# Mutating a minibinder against a Ramlibacter AMP-binding protein

The starting design was a 72-residue minibinder, modelled with its first strand paired along a strand of the target, an AMP-binding protein from Ramlibacter (possibly a single domain of it). All structures and outcomes here were computed rather than measured.

Target sequence: MERAERINAAALLLARGSTPRPALVCGQRSVSYGELRRMVARAASAWHARGVEAGEVVMLRGDHGMDHAIAFLGAMWAGAVPVPMRAPLPHEGEEGAAAVEFALDGSRAHAGVVNGNGATRWTPWTADLRDMVPAPERPCDPLAPACWTEPRVWSGGRARVLPHRFALTLSSQPGVLALTPARTMLGMLRALRRGTTVILQADAPRVPS

Starting design: MDWYEVYYRRVRDNEGRPVPVFYRETDDGRLFAFDPRGRPQPVPLPSPRARVVDVEVRREDGRTEIVLELRD

Computed backbone of the complex, before any changes:
């Protein structure tokens, strides 16, 4: 019985929720756990198509809404290591401020982590998912990094990472409430592990009055 | 919560390309480095007092090597 176990944190987080149950709700959008598992597996294929390999760091910025969540979970499903980052505020103005953008740890896509050759830029996420075939989850070492816990990476400093096994240590017991508001990435992951419906807060423009 | 701390360095390889490097010193004196694929790899320590003081990345013949500079 003591075999080397290979697991995937994203697969574990999505395993509890009932297939027809809404998993993520953001504004008027809602996806069930069944739909979410398919979308995450397709997002993993999109990461593969962009050359992302197991263990690669993916800087992933955007509003912490539906598309960001799917890309984040898809990166973990593929065995990559996403770093959750928030988009700049809308009044800050930024070309390429799509809902979700990424930078890869590769020769061209180190924009979010590195002092590249000045060609550093964020790549929009959204175009590839609809045409992707679902990928199987990648079996990973339980201690391998699954994601970063911090929304910002500091050069030369310490970072906090969650290994794939972290999903096993989260409570899987259903909560008292079927709906769970999530204001942070970690809050979303905890709620998914319990199989509840996660209410993502959509970023709204500030209104002066 | 089952998080753990790693040191993170952004290091340019010999071709000038930045590479994120992770390493962890455990309380029992072991040192682990994570290559870009995220697999923890033990790093031999030359002495129990050795500590990481710098990180280099070299790329040759399609291979990437992460070199930890240690000091007693």
């Amino acid at each position: 019985m003591e075999r080397a176990e290979r697991i995937n944190a994203a697969a574990l987080l999505l395993a509890r929720g009932s297939t027809p149950r809404p998993a993520l709700v953001c504004g008027q959008r809602s996806v069930s756990y069944g739909e979410l598992r398919r979308m995450v597996a397709r997002a993993a294929s999109a990461w593969h198509a962009r050359g992302v390999e197991a263990g690669e760091v993916v800087m992933l910025r955007g509003d912490h809404g539906m598309d960001h969540a799917i890309a984040f979970l898809g990166a973990m499903w593929a065995g990559a290591v996403p770093v959750p980052m928030r988009a700049p505020l809308p009044h800050e103005g930024e070309e390429g401020a799509a809902a979700v953008e990424f930078a890869l740890d590769g020769s061209r896509a180190h924009a979010g982590v590195v002092n590249g050759n000045g060609a550093t830029r964020w790549t929009p996420w959204t175009a590839d998912l609809r045409d992707m075939v679902p990928a199987p989850e990648r079996p990973c070492d339980p201690l391998a990094p699954a994601c970063w816990t911090e929304p910002r990476v500091w050069s030369g400093g310490r970072a906090r990472v969650l290994p794939h096994r972290f999903a096993l240590t989260l409570s899987s017991q259903p909560g008292v409430l079927a709906l769970t508001p999530a204001r942070t990435m970690l809050g979303m992951l905890r709620a998914l592990r319990r199989g509840t419906t996660v209410i993502l807060q959509a970023d709204a423009p500030r209104v002066p009055s | 919560m089952d998080w753990y701390e790693v040191y993170y360095r952004r290091v340019r390889d010999n071709e000038g390309r930045p590479v994120p490097v992770f390493y962890r010193e455990t309380d029992d004196g072991r040192l682990f480095a994570f290559d870009p694929r995220g697999r923890p790899q033990p790093v031999p320590l030359p002495s129990p007092r050795a500590r990481v003081v710098d990180v280099e990345v070299r790329r040759e013949d399609g291979r990437t090597e992460i070199v930890l500079e240690l000091r007693d």

Backbone hydrogen bonds joined binder Tyr4, Val6 and Tyr8 to target Val161, Ala159 and Gly157, respectively. Binder Glu5 formed salt bridges with target Arg158 and Arg160, as did binder Asp2 with target Arg165 and binder Arg37 with target Glu53. The binder's Phe22 and Phe34 rested against target Val57 and Pro145. This design was the first incumbent, the running best on which mutations were made.

## Round 1: Tyr8Thr/Arg10Glu/Arg17Gln/Pro36Lys

With the incumbent as the baseline, these mutations sharply lowered predicted affinity. The variant could not be placed reliably on the target. Binder Tyr8 had leaned on target Trp148, and binder Pro36 had shared a backbone hydrogen bond with target Glu56, while neither arginine had a steady partner. Losing the tyrosine ring may have mattered, but its effect was not isolated.

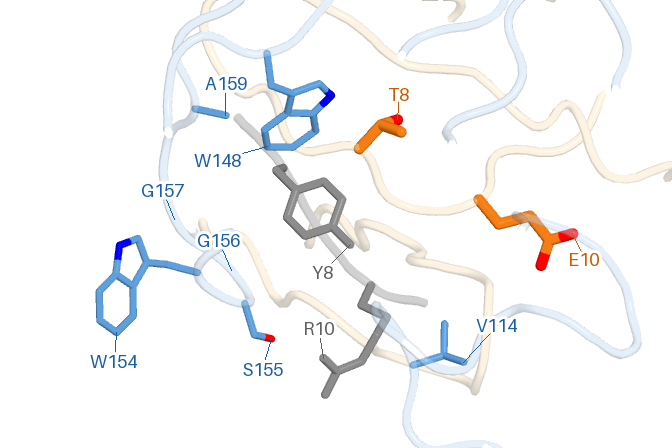
Tyr8Thr/Arg10Glu laid onto the earlier pose near target Trp148 and Gly157, with old side chains gray, new ones orange and target residues blue. Each close-up shows one of several predicted models, with close polar atoms joined by dashes; only those that persist from model to model count as bonds in the text.

## Round 2: Pro18Phe/Phe32Ile/Pro40Asn/Pro42Val

The binder was changed at these four positions, and predicted binding improved. Its strand positions 18, 32 and 42 had no persistent target contact before or after. Loop residue Pro40 had sat against target Ala144, whereas Asn40 only grazed target Asp141. Removing prolines may have favored more regular strands, but the contacts did not explain the gain or single out a mutation. The variant became the incumbent.

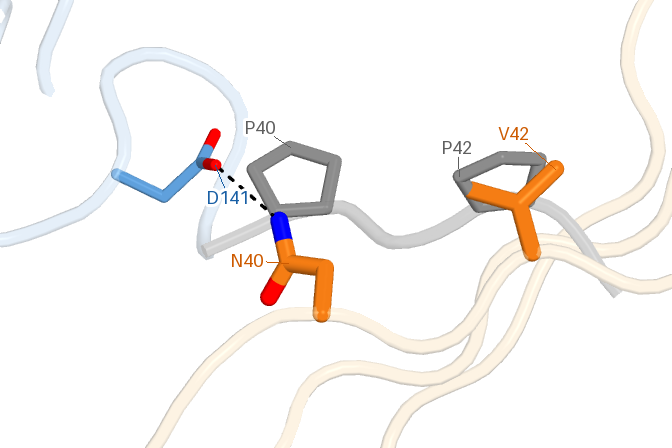
Pro40Asn/Pro42Val with target Asp141, the old binder laid onto the new pose.

## Round 3: Phe34Pro

Here Phe34Pro was examined, and modelled binding was greatly diminished. From a binder loop, the phenyl ring had covered target Leu143, Ala144 and Pro145; with proline, no dependable binding arrangement emerged. Proline probably could not cover this nonpolar patch, and it may also have distorted the loop. Phe34 stayed.

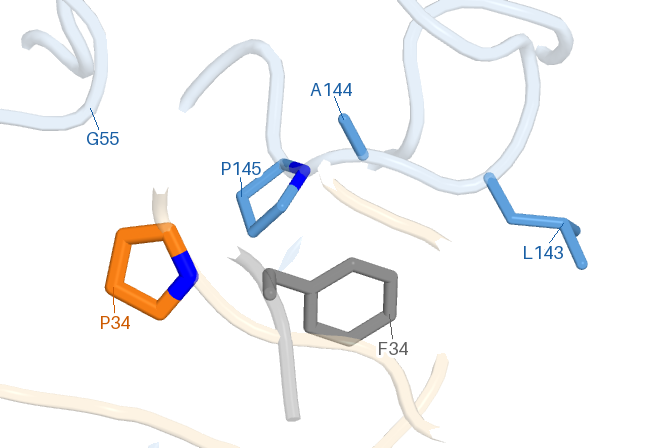
Phe34Pro beside target Leu143, Ala144 and Pro145.

## Round 4: Tyr7Trp

With Tyr7Trp, the binder was predicted to bind less tightly. On its first strand, Tyr7 had touched target Gly156 and Arg158 and hydrogen-bonded to that arginine. Tryptophan touched both and added target Gly157, but lacked the hydrogen bond. The hydroxyl seemed worth more than a larger ring, and tyrosine was kept.

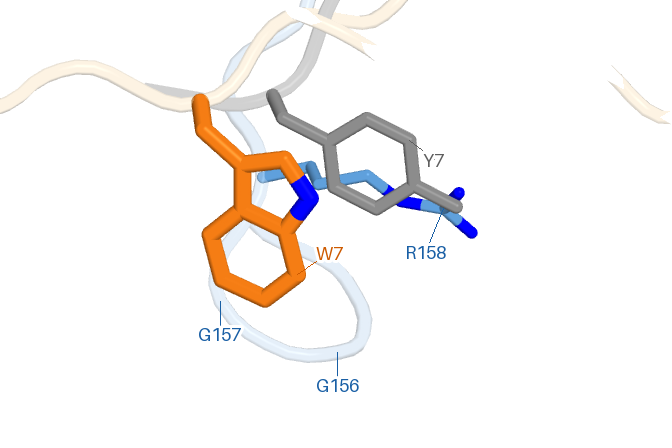
Tyr7Trp beside target Gly156, Gly157 and Arg158.

## Round 5: Arg9Asn

Relative to the incumbent, Arg9Asn lowered computed affinity. Arg9, on the binder's first strand, had only brushed target Gly156, and asparagine found no lasting partner. Binder Phe22 also lost contact with target Val57. Asparagine generally suits strands less well, so the cost may have been indirect. The mutation was dropped.

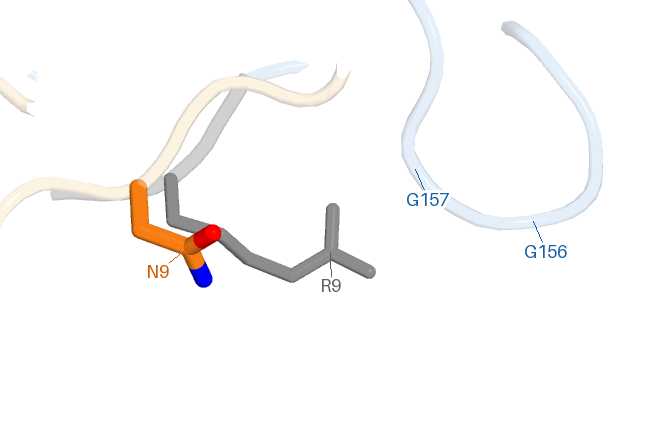
Arg9Asn near target Gly156 and Gly157.

## Round 6: Glu5Ile/Arg9Ser/Pro20Ala/Phe34Tyr

These mutations were introduced together, and a severe impairment of predicted binding followed. The variant's position on the target was uncertain. Isoleucine could not reproduce the salt bridges from binder Glu5 to target Arg158 and Arg160, a plausible cost. However, binder Pro20 had met target Gly55 and Glu56, and Phe34 had covered the target's nonpolar patch, so the cause stayed open. The incumbent stood.

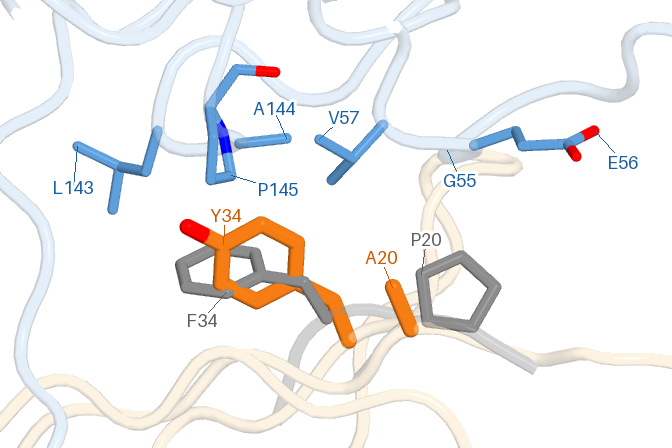
Pro20Ala/Phe34Tyr laid onto the earlier pose near target Gly55, Glu56, Leu143 and Pro145.

## Round 7: Asp35Asn

When Asp35Asn was examined, modelled binding was greatly enhanced. Neither residue at this binder loop position held a steady target contact. Elsewhere, binder Arg10 gained a hydrogen bond to the backbone of target Asp105, while binder Pro20 and Phe34 reached target Val57 and Asp141, respectively. Removing a negative charge with little change in shape may have let the loop settle nearer acidic target residues. This variant became the incumbent.

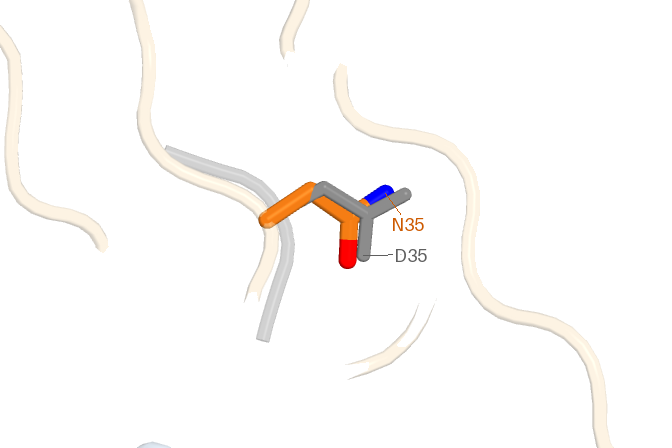
Asp35Asn, with no target residue close enough to be drawn.

## Round 8: Trp3Leu/Tyr7Asp/Arg9His/Arg10His

With these mutations, the binder was expected to bind far less tightly. Binder Leu3 traded tryptophan's contact with target Arg160 for Leu162. Binder Asp7 formed a salt bridge with target Arg158 in place of tyrosine's packing and hydrogen bond. The histidines reached target Arg108, and His10 kept the bond to target Asp105, but binder Asp2 lost a salt bridge with target Arg190. The new contacts apparently did not repay the losses, and the set was discarded.

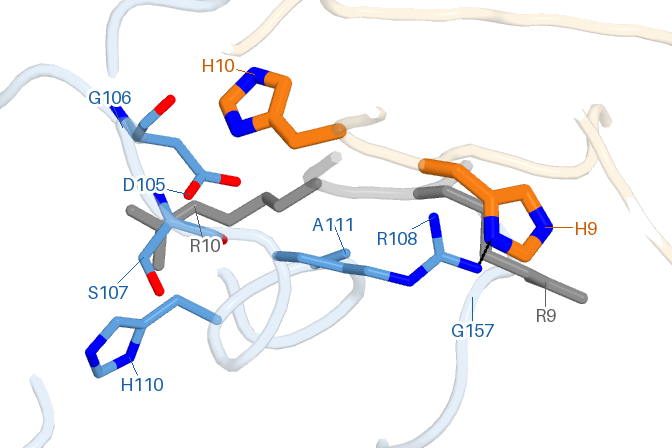
Arg9His/Arg10His near target Asp105, Gly106, Ser107 and Arg108.

## Round 9: Tyr4Arg

Against the incumbent, Tyr4Arg lowered predicted affinity steeply. Binder Tyr4 had nestled against target Val161 and Pro163 and hydrogen-bonded to the backbone of target Leu143. Arginine kept only the strand pairing and brought positive charge close to target Arg165. Binder Met1 gained contact with target Phe166, but binder Asp2 and Glu5 lost salt bridges. Lost packing and charge repulsion probably both contributed. Tyr4 stayed.

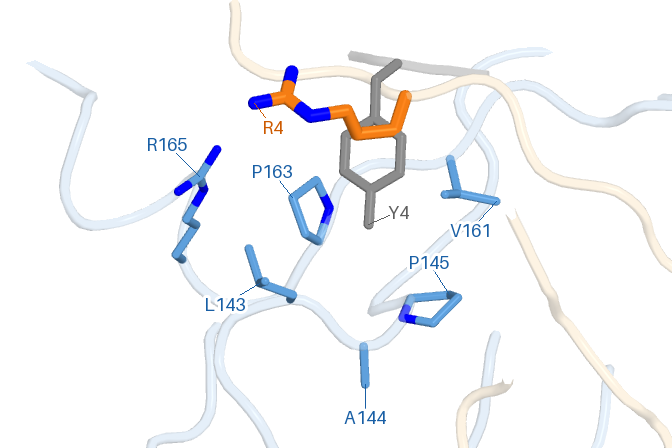
Tyr4Arg among target Leu143, Val161, Pro163 and Arg165.

## Round 10: Arg39Gln

The binder was changed by Arg39Gln, and computed binding was heavily impaired. Neither side chain at this loop position engaged the target steadily, yet the binder shifted. Its Tyr8 lost a hydrogen bond to target Asp105, and its Pro20 and Phe34 parted from target Val57 and Asp141. Local contacts did not explain the shift. Arg39 was retained.

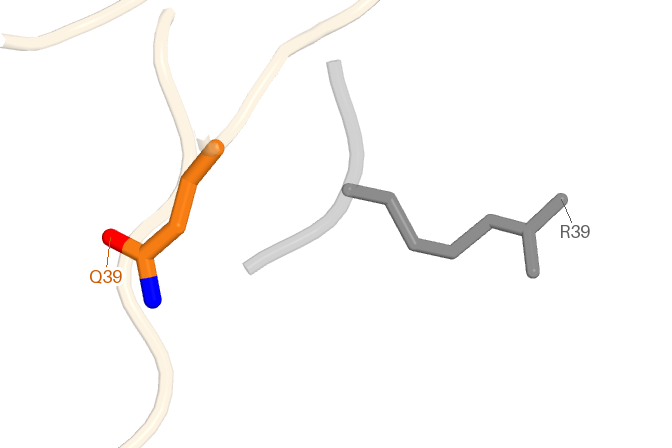
Arg39Gln, with the old binder laid onto the new pose and no target residue near enough to draw.

## Round 11: Phe34Trp

Here Phe34Trp was tested, and predicted binding was much diminished. Tryptophan still covered target Leu143, Ala144 and Pro145 and even hydrogen-bonded to target Asp141. However, binder Pro20 left target Val57, and binder Pro36 left target Ala54 and Gly55. The bulkier ring may have pushed neighboring surfaces apart. The incumbent was unchanged.

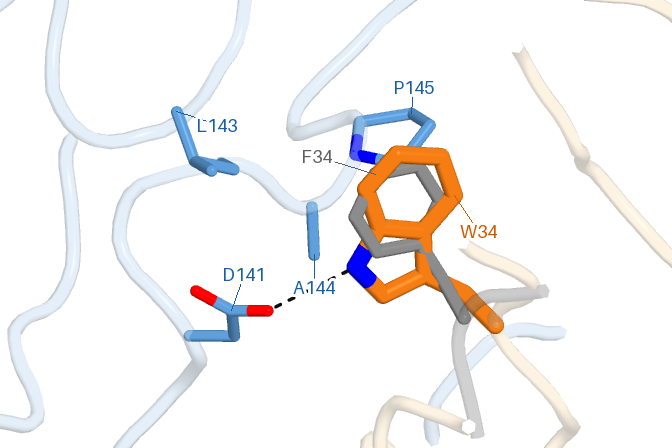
Phe34Trp beside target Asp141, Leu143, Ala144 and Pro145.

## Round 12: Phe18Pro/Pro20Phe/Ile32Gly/Asn40Pro

With this set, the binder was modelled as binding far less tightly, and no trustworthy placement was found. Binder Phe18 had skimmed target Gly106 and Arg108, while binder Pro20 had touched target Val57. Proline at binder position 40 could not supply asparagine's hydrogen bond to target Asp141. Proline and glycine entering strands might also have weakened the fold. None of the set was kept.

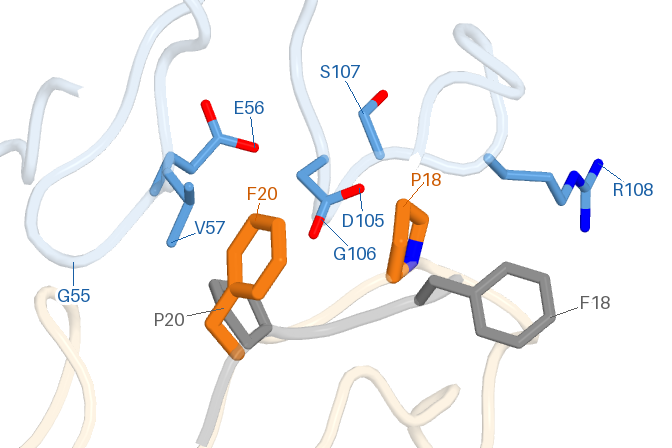
Phe18Pro/Pro20Phe laid onto the earlier pose near target Val57, Gly106 and Arg108.

## Round 13: Tyr4His/Glu15Asp/Phe18Ile/Arg39His

Compared with the incumbent, this combination greatly lowered computed affinity and left the binding geometry unresolved. Of the binder residues replaced, only Tyr4 had been closely engaged, and the shorter histidine might not reach the backbone of target Leu143. Position 39 had also proved sensitive in round 10, however, so Tyr4His could not take sole blame. The incumbent remained.

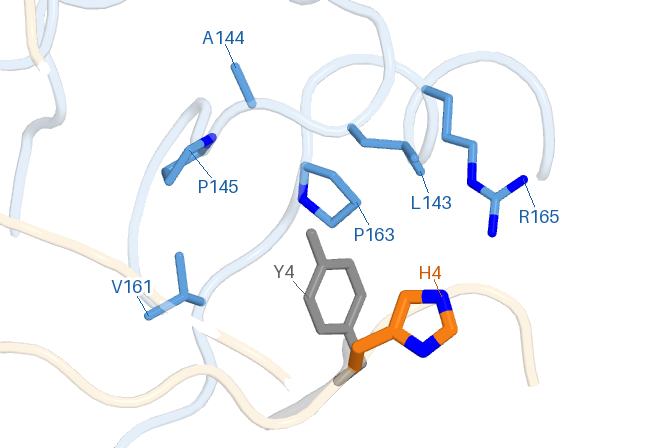
Tyr4His near target Leu143, Val161 and Pro163.

## Round 14: Asp2Phe/Tyr7Lys/Pro20Val/Arg37Glu

The binder received these mutations, and a large loss of predicted binding followed, with no reliable pose. Binder Asp2 had paired with target Arg190 and Arg193, which phenylalanine could not do by charge. In the old pose, binder Lys7 would face target Arg158, and binder Glu37 would face target Glu53. Mismatched charges were thus a plausible collective cause. The variant was set aside.

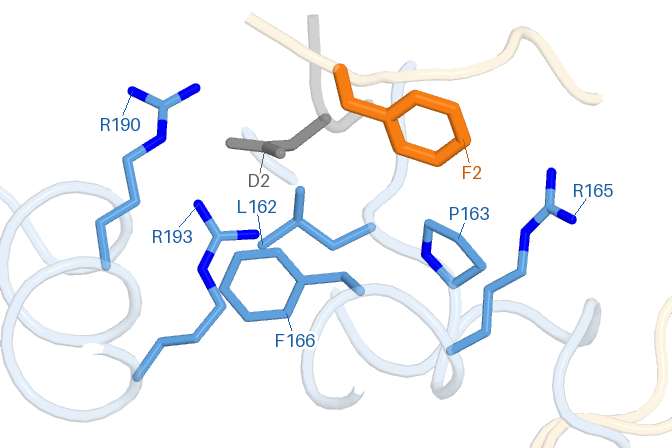
Asp2Phe laid onto the earlier pose near target Phe166, Arg190 and Arg193.

## Round 15: Asp2Ala/Tyr8Asn/Phe22Pro/Val42Ile

When this group was examined, modelled binding was severely diminished. No convincing complex emerged. Binder Tyr8 had lain against target Trp148 and Val153, and binder Phe22, on the second strand, against target Val57, Val81, Pro145 and Trp148. Removing both rings probably stripped away much nonpolar contact, though the simultaneous loss of Asp2's charge confounded that reading. Nothing was carried forward.

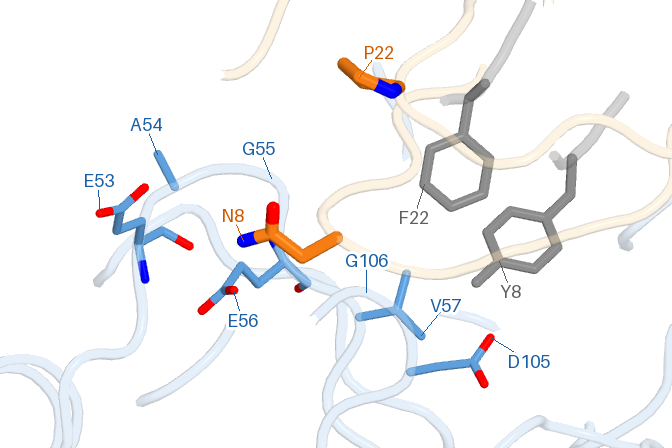
Tyr8Asn/Phe22Pro laid onto the earlier pose near target Val57 and Asp105.

## Round 16: Asp2Asn

With Asp2Asn, the binder was predicted to hold the target less tightly. In its N-terminal loop, Asp2 had touched target Phe166 and formed salt bridges with Arg190 and Arg193, all in target helices. Asparagine instead hydrogen-bonded to target Thr169, and binder Phe34 lost contact with target Asp141. The similar size of the two side chains suggested that charge mattered. Asp2 stayed.

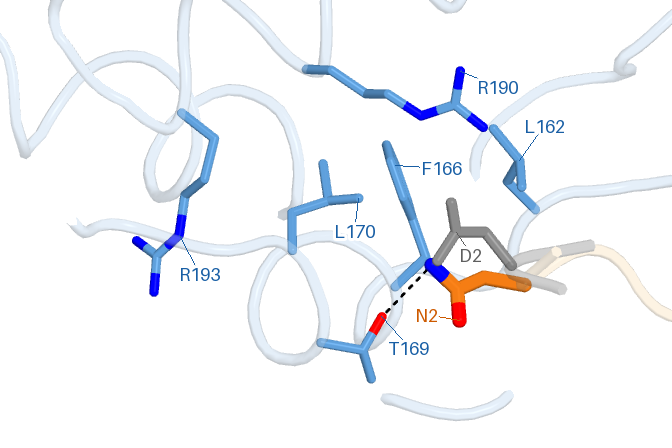
Asp2Asn near target Phe166, Thr169, Arg190 and Arg193.

## Round 17: Tyr4Phe/Glu5Met/Pro36Leu/Arg37Tyr

From the incumbent's baseline, these mutations sharply reduced expected affinity, and the variant could not be positioned with confidence. The binder lost the hydroxyl that bonded to target Leu143, the charges that paired with target Arg158, Arg160 and Glu53, and the proline lying against target Ala54 and Gly55. More hydrophobic side chains apparently could not replace these interactions as a group. The incumbent stood.

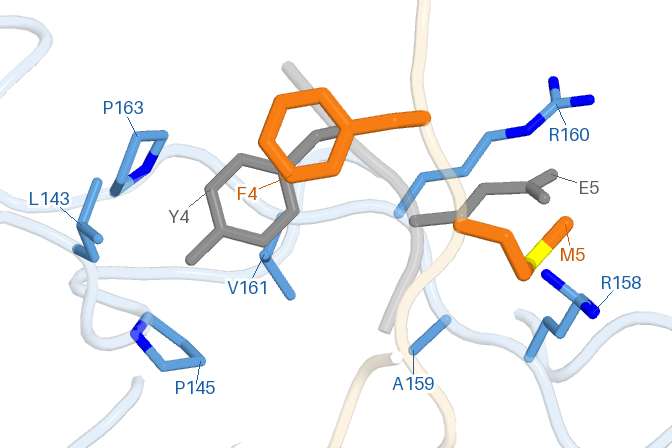
Tyr4Phe/Glu5Met laid onto the earlier pose near target Leu143, Arg158 and Arg160.

## Round 18: Tyr7Gln/Arg10Glu/Arg17Ala/Arg37Trp

With these mutations, the binder was computed to bind much less tightly, and its placement was doubtful. Binder Tyr7, Arg10 and Arg37 had engaged target Arg158, Asp105 and Glu53, respectively; Arg17 had no regular partner. Glutamate at position 10 could not donate arginine's hydrogen bond and might repel target Asp105, but as in round 1, it was not tested alone. The variant was dropped.

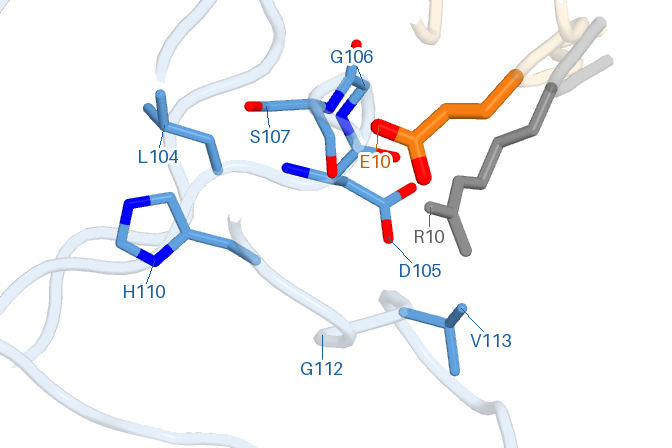
Arg10Glu laid onto the earlier pose near target Asp105, Gly106 and Ser107.

## The final design and what the target wants

The best design was the incumbent from round 7, carrying Pro18Phe/Phe32Ile/Asp35Asn/Pro40Asn/Pro42Val. It was predicted to bind far better than the start, with a confidently modelled interface.

Final design: MDWYEVYYRRVRDNEGRFVPVFYRETDDGRLIAFNPRGRNQVVPLPSPRARVVDVEVRREDGRTEIVLELRD

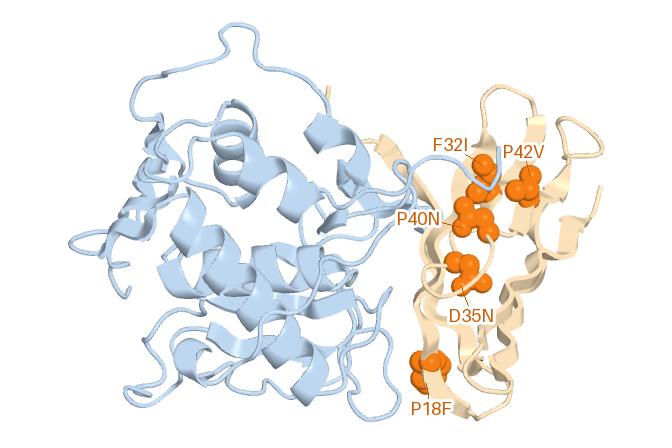
The whole final complex, with the target pale blue, the binder pale orange and side chains that differ from the start as orange spheres.

The predictions favored keeping the binder's first strand paired with target Gly157 to Val161. On that strand they favored Tyr4, Tyr7 and Tyr8, each combining ring contact with a side-chain hydrogen bond, and a small nonpolar Val6. Binder Trp3 lay against target Thr149 and Arg160, while binder Pro20, Phe22 and Phe34 covered nonpolar surface around target Val57, Pro145 and Trp148. At position 34, phenylalanine outperformed both proline and tryptophan.

The favored charges complemented the target: acidic binder Asp2 and Glu5 faced its arginines, and binder Arg10 and Arg37 faced its Asp105 backbone and Glu53. Among these interface positions, single mutations supported the preferences at 2, 4, 7 and 34; the rest relied on modelled contacts or grouped mutations.

The predicted gains came from positions with little direct contact: neutral Asn35, and the round 2 set, whose Asn40 ultimately hydrogen-bonded to target Asp141. Such positions were not freely changeable, since replacing binder Arg9 or Arg39 cost predicted affinity. Overall, the predictions favored avoiding like charges across the interface, the loss or enlargement of well-fitted aromatic rings, and new contacts gained at the expense of existing ones.